User: The target is the cyclic diguanosine monophosphate-binding protein from Cellvibrionaceae.

Target sequence: MSGHERRRFTRIPFDLDTQLSQGGNQWRAELRDISLNGALVAGLDAAQLDSASPIQLAVTLSDQAVITMQTTLAHHSDSELGLACQSMDLNSMQHLRRMLELNLGDPSAAERELRELLTAE

Starting binder: MSEREKIKKRIDELWIELGIEVQRFREENGGQQTMKEIMKSSKAPKIKQLIRQLVSLYEQLRKLQ

The two are predicted to dock like this:
Amino acid sequence: MSGHERRRFTRIPFDLDTQLSQGGNQWRAELRDISLNGALVAGLDAAQLDSASPIQLAVTLSDQAVITMQTTLAHHSDSELGLACQSMDLNSMQHLRRMLELNLGDPSAAERELRELLTAE
Amino acid sequence: MSEREKIKKRIDELWIELGIEVQRFREENGGQQTMKEIMKSSKAPKIKQLIRQLVSLYEQLRKLQ
């Protein structure tokens, strides 16, 4: 836990339209967190998914700004699914960068995200 | 142009370059890897360099007041 990551919000503060899809099925989900590595979602039971197959995540920021990720299920609990991002196109990456910078009100969130990646080396 | 604006412009440029390099890495190495997997790869020195540069620039931006 870090004591000073909050400016307005420590994670995604609003209900962004979030959908998971797999093999022609679609589900609504509640976005709890999103990063370059993946996302944390709620409102869906892992039993509804084929855990061995890719899951497409789509988060709509506006009519013209959608983050799409190809993901796999990395972990789950009774209330949340952890999705590991296996790929994301250039437009989605720019939308995610913009959201991180604007949503937290300064560059600190983006800096922390990138620093976390460096610890994985 | 102010120091703050110079840093932001450089951050913009590096984010674009990072996206291109991640896409190229995936094309060359089998299609789908998480960023954490890419950071563990010995085949991704440019991506690591870009991320280090971005961290340095964000740190500089944070310290301007």

Model: All structures and outcomes here are computed predictions, with no binding measurements behind them.

User: What does Q33T+Y58L+R62Y do in the first trial?

Model: It is predicted to be deleterious. In helix 3, the binder's Tyr58 hydrogen-bonds to target Glu101 and lies against Pro107, Ala110, Glu111 and Leu114; leucine retains only Ala110 and Glu111. Binder Tyr62 reaches target Pro107 and Ser108 but gives up arginine's salt bridge to Glu111, while loop residue Thr33 preserves the backbone hydrogen bond with target Gln86. The lost polar pairings may outweigh the gains, which include a salt bridge from binder Lys8 to Glu101.

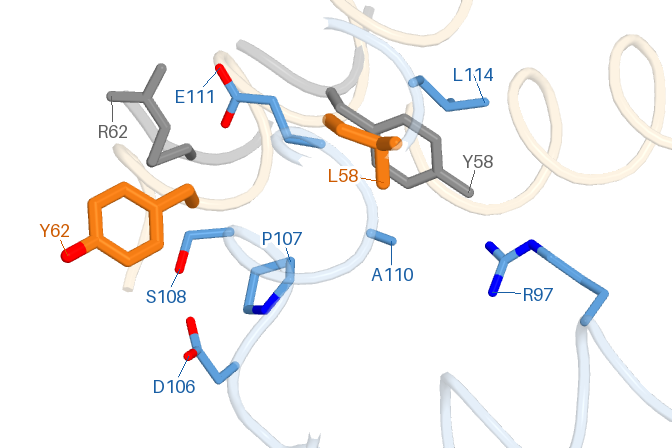
Y58L and R62Y near target Pro107, Ala110, Glu111 and Leu114, with old side chains gray, new ones orange and target residues blue. The close-ups each come from a single predicted structure, whose polar contacts are dashed; a bond that most other predictions lack is treated as absent in the text.

User: And R26L+Q32R+M39K?

Model: This is predicted to be strongly deleterious, and the binder has no reliable placement. In the parent, Arg26 of helix 1 hydrogen-bonds to the backbone of target Gln86, which a leucine side chain cannot do. Binder Met39 in helix 2 rests on target Leu117, Leu118 and Glu121, and the leucines may suit a charged lysine poorly. Binder Gln32 only grazes the target.

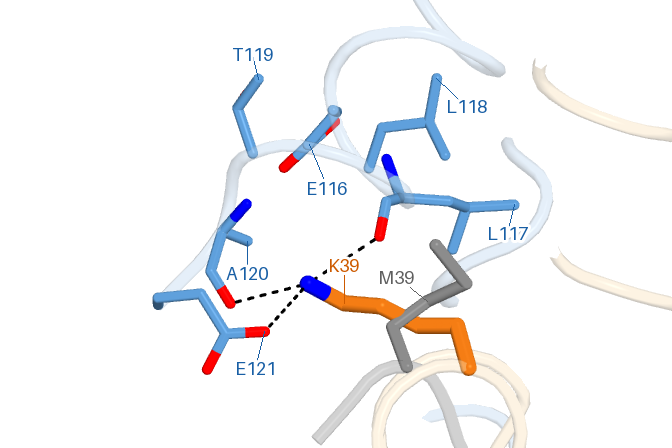
M39K beside target Leu117, Leu118 and Glu121.

User: How does I16V+L18I+Q23Y fare?

Model: The prediction is again strongly deleterious, with no dependable pose. Of these helix 1 residues in the parent, Leu18 packs against target Met93, while Ile16 and Gln23 just brush Gln94 and Leu90. Such light contacts do little to explain so large an effect.

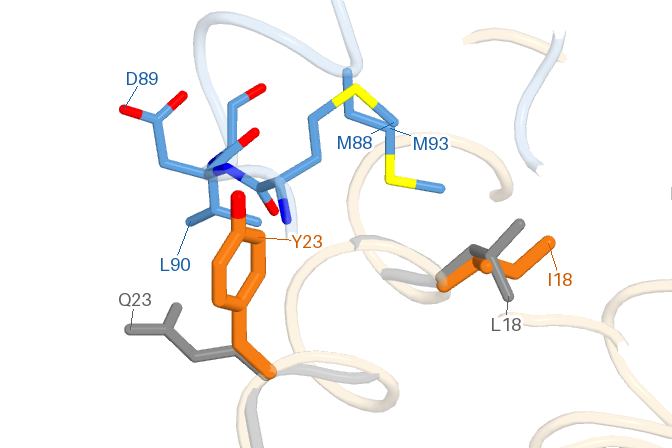
Q23Y and L18I near target Leu90 and Met93, with the variant laid onto the parent's pose.

User: What about R26L+R52N+L54S?

Model: These are predicted to be deleterious together. Binder Leu26 still meets target Ser87 but lacks the hydrogen bond to Gln86. In helix 3, Asn52 stays against target Leu118 without arginine's salt bridge to Glu121, and the small Ser54 hardly reaches target Leu114, where leucine packs. Each mutation removes something, so all may contribute.

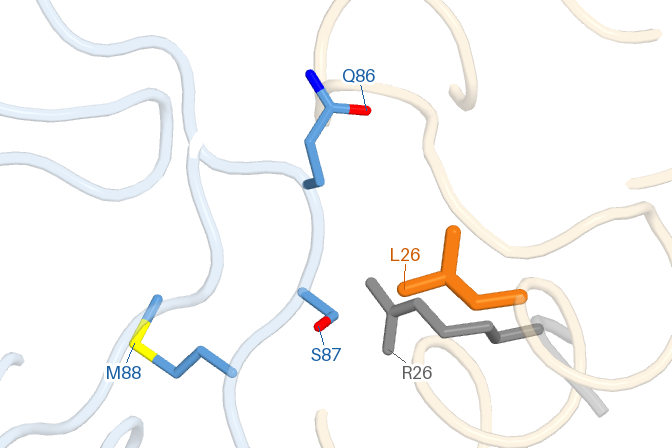
R26L beside target Gln86, Ser87 and Met88.

User: Next is I51V+L54A+E59D.

Model: The expected effect is deleterious. All these mutations shorten helix 3 side chains. Binder Val51 keeps isoleucine's contacts with target Leu114 and Leu118, but Ala54 all but loses Leu114. Binder Asp59 drops glutamate's salt bridge to target Arg115 and remains near the like-charged Glu111. Binder Trp15 and Leu18 also lose target Met93, suggesting a looser fit overall.

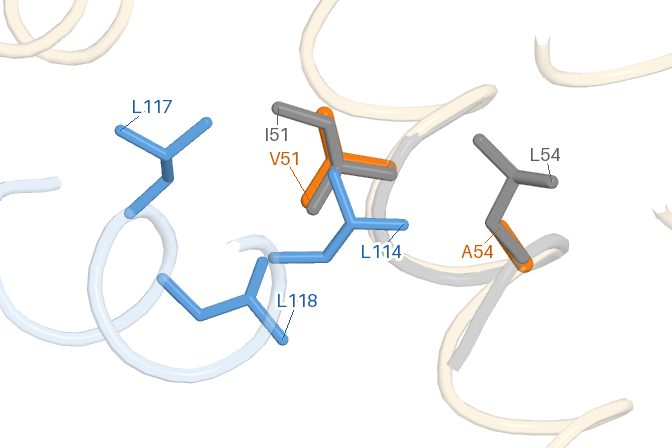
I51V and L54A facing target Leu114, Leu117 and Leu118.

User: What happens with I16D+R26N?

Model: The pair is predicted to be deleterious. Neither new side chain holds a lasting contact with the target. Binder Ile16 has only a glancing touch on target Gln94 to lose, whereas Arg26 has its hydrogen bond to Gln86 and packing on Ser87. Asparagine can donate hydrogen bonds but is probably too short here.

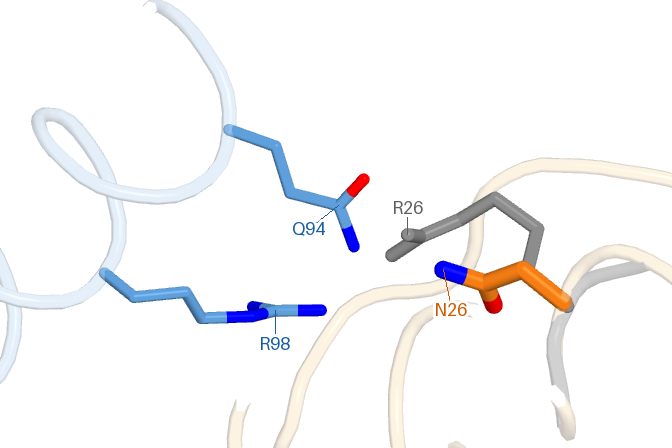
R26N with target Gln94 and Arg98, the parent binder laid onto the new pose.

User: And P45T+Q49S?

Model: This pair is predicted to be beneficial and becomes the parent. Both positions lie in the binder's helix 3 and have no persistent target contact before or after, so contacts do not explain the gain. Replacing the rigid proline might alter how that helix sits, but this is conjecture.

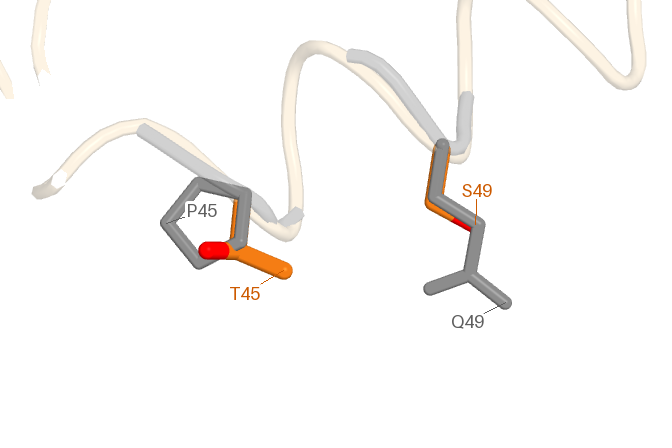
P45T and Q49S, with no target residue close enough to be drawn.

User: What does E17M+K36F+E37Q do on that parent?

Model: It is predicted to be beneficial, and these mutations are carried forward too. In helix 2, binder Phe36 keeps lysine's packing on target Asn37 and Ala120 and adds Leu117, a good partner for a nonpolar ring. Its backbone still hydrogen-bonds to Asn37, and that of binder Met35 now does as well. Binder position 17 stays off the interface and position 37 still only skims target Gln86. Phe36 is therefore the likeliest contributor, though it is not tested alone.

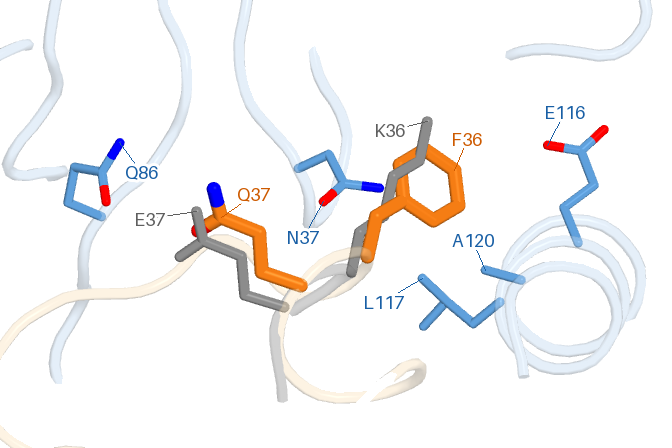
K36F and E37Q near target Asn37, Gln86, Leu117 and Ala120.

User: How about W15F+Q32M?

Model: A strongly deleterious effect is predicted, leaving the binding mode uncertain. The parent's Trp15, in helix 1, spans target Leu36, Met93, Arg97 and Leu114, and phenylalanine may be too small to fill that space. The parent's Gln32 lies against target Gln86 from the loop, so its replacement could also matter.

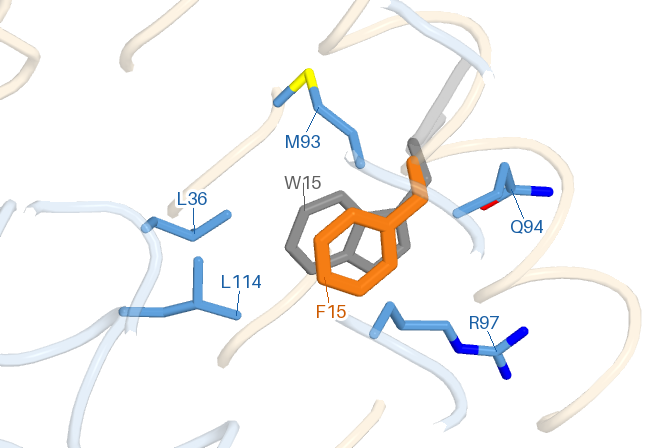
W15F among target Leu36, Met93, Arg97 and Leu114.

User: What is the outcome for Q32H+E59D?

Model: It is predicted to be strongly deleterious. Binder His32 packs on target Gln86 as glutamine does. The clearer change is at binder position 59, where aspartate again misses the salt bridge to target Arg115 and sits near the negative Glu111. Glutamate's extra length seems to let the charge reach its partner.

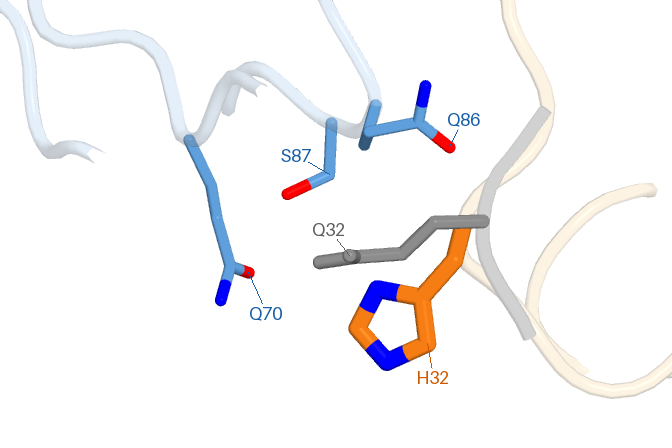
Q32H near target Gln70, Gln86 and Ser87.

User: And Q32V+Q33H+I51A?

Model: This set is also predicted to be strongly deleterious. Binder Val32 stays against target Gln86, and His33 makes a backbone hydrogen bond with it that this parent lacks. However, binder Ile51 covers target Leu114, Leu117 and Leu118, while alanine reaches only Leu118. That lost hydrophobic packing is a plausible cause, and binder Tyr58 also stops packing on target Glu101.

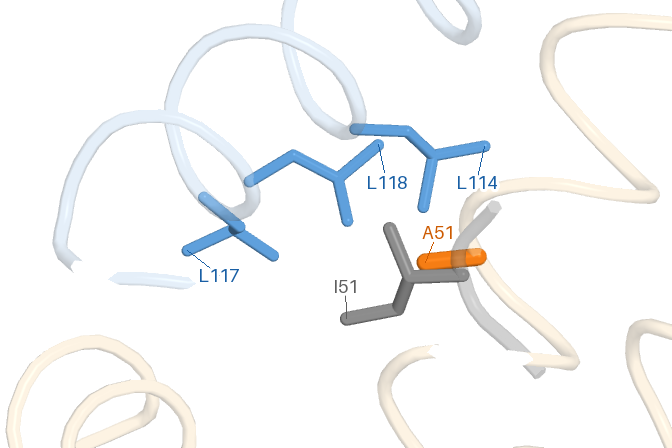
I51A facing target Leu114, Leu117 and Leu118.

User: What about I16Q+R26N+Q33F?

Model: The predicted result is strongly deleterious. Binder positions 16 and 33 remain marginal, the former near target Leu90 and Gln94, the latter near Cys85 and Gln86. Binder Asn26 loses arginine's hydrogen bond and only grazes Gln86. New packing of binder Thr34 on Cys85 apparently cannot compensate.

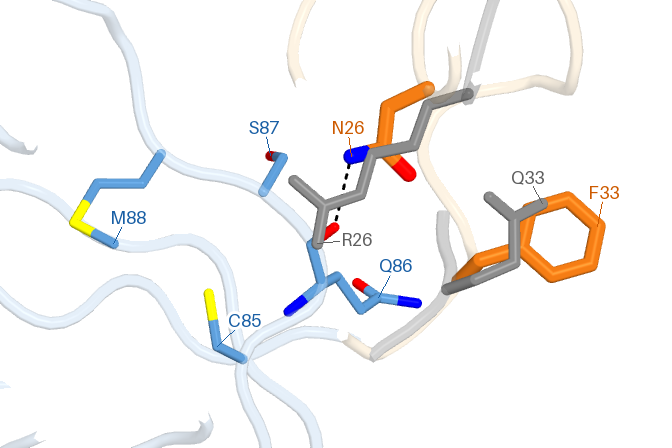
R26N and Q33F along target Cys85, Gln86, Ser87 and Met88.

User: How does K8L+R26Y+Q33I do?

Model: It is predicted to be deleterious. Binder Tyr26 lies across target Gln86, Ser87 and Met88 but lacks arginine's hydrogen bond. The backbone of binder Ile33 bonds to Gln86, and binder Gln23 to the backbone of Met88, while Leu8 loses lysine's faint touch on target Arg97. Binder Trp15 and Leu18 lose target Met93, and Gln32 loses Gln86, so the new contacts may come at the cost of the existing fit.

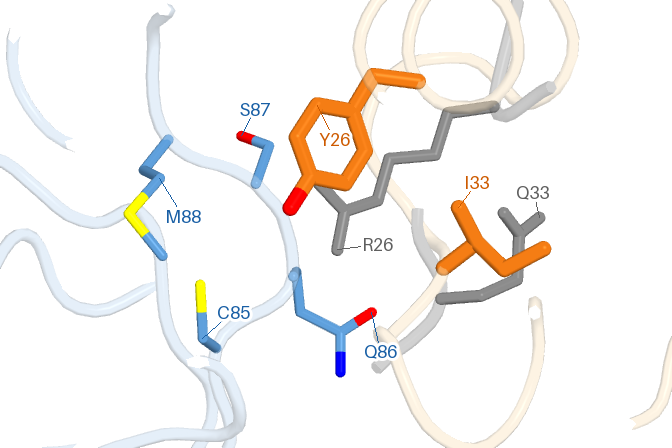
R26Y and Q33I beside target Gln86, Ser87 and Met88.

User: And I20L+R26T?

Model: Together they are predicted to be strongly deleterious. Binder Leu20 in helix 1 packs on target Leu90 just as isoleucine does. The short Thr26 keeps no stable target contact, and binder Leu18 loses target Met93. Arginine's missing reach is again a likely factor.

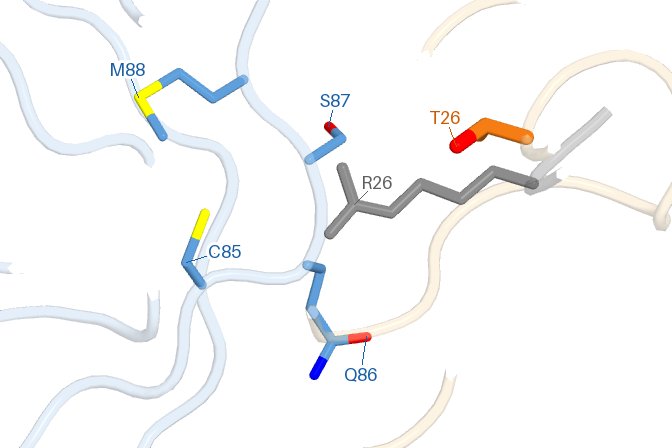
R26T near target Gln86 and Ser87.

User: What does R26H+M35K+L54N do?

Model: It is predicted to be strongly deleterious, and no trustworthy pose emerges. Besides replacing Arg26, it changes binder Met35, which rests on target Leu36 and Leu117, and binder Leu54, which rests on Leu114. Charged lysine and polar asparagine are probably poor matches for those leucines.

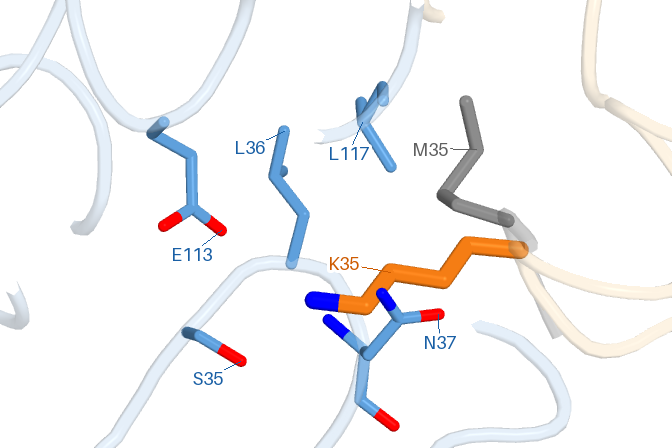
M35K near target Leu36, Asn37 and Leu117, with the variant laid onto the parent's pose.

User: What about K40R+V55A?

Model: The prediction is strongly deleterious. Binder position 40 scarcely meets target Ala120 with either side chain. In helix 3, Ala55 keeps target Arg115 but loses valine's contact with Leu114, and binder Leu54 loses Leu114 too. Thinner cover of that leucine is the likelier explanation, despite new packing of binder Phe36 on target Glu116.

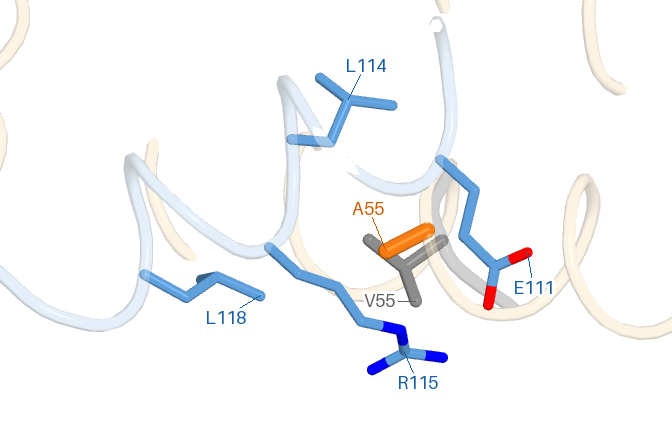
V55A near target Leu114, Arg115 and Leu118.

User: Which design is best overall?

Model: The one carrying E17M+K36F+E37Q+P45T+Q49S. It is predicted to be much better than the starting binder, with a confidently modelled interface.

Final sequence: MSEREKIKKRIDELWIMLGIEVQRFREENGGQQTMFQIMKSSKATKIKSLIRQLVSLYEQLRKLQ

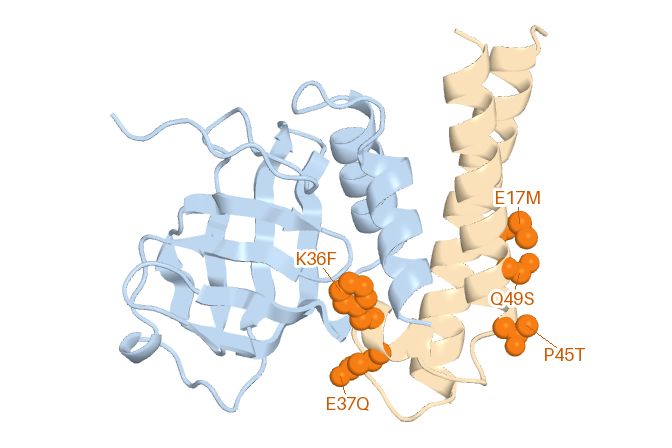
The whole final complex, with the target pale blue, the binder pale orange and side chains that differ from the start as orange spheres.

User: What does this target want from a binder?

Model: The predictions favor full nonpolar cover of target Leu114, Leu117 and Leu118, supplied by binder Met35, Phe36, Met39, Ile51, Leu54 and Val55. They also favor large aromatics at binder positions 15 and 58: tryptophan across target Leu36, Met93, Arg97 and Leu114, and tyrosine, which both packs and hydrogen-bonds to target Glu101.

Around that core, the favored design pairs opposite charges: binder Asp12 with target Arg97, Arg52 with Glu121, Glu59 with Arg115, and Arg62 with Glu111. It also keeps binder Arg26, long enough to bond to the backbone of target Gln86; every trial replacing it is predicted to be deleterious. Binder Thr45 and Ser49 are favored as a pair, for reasons the contacts do not reveal.

Since mutations always come in groups, each single preference is an inference. Taken together, the predictions argue against small or polar side chains facing the target's leucines, against shortening binder Glu59, and against trading established hydrogen bonds and salt bridges for extra packing at the edges.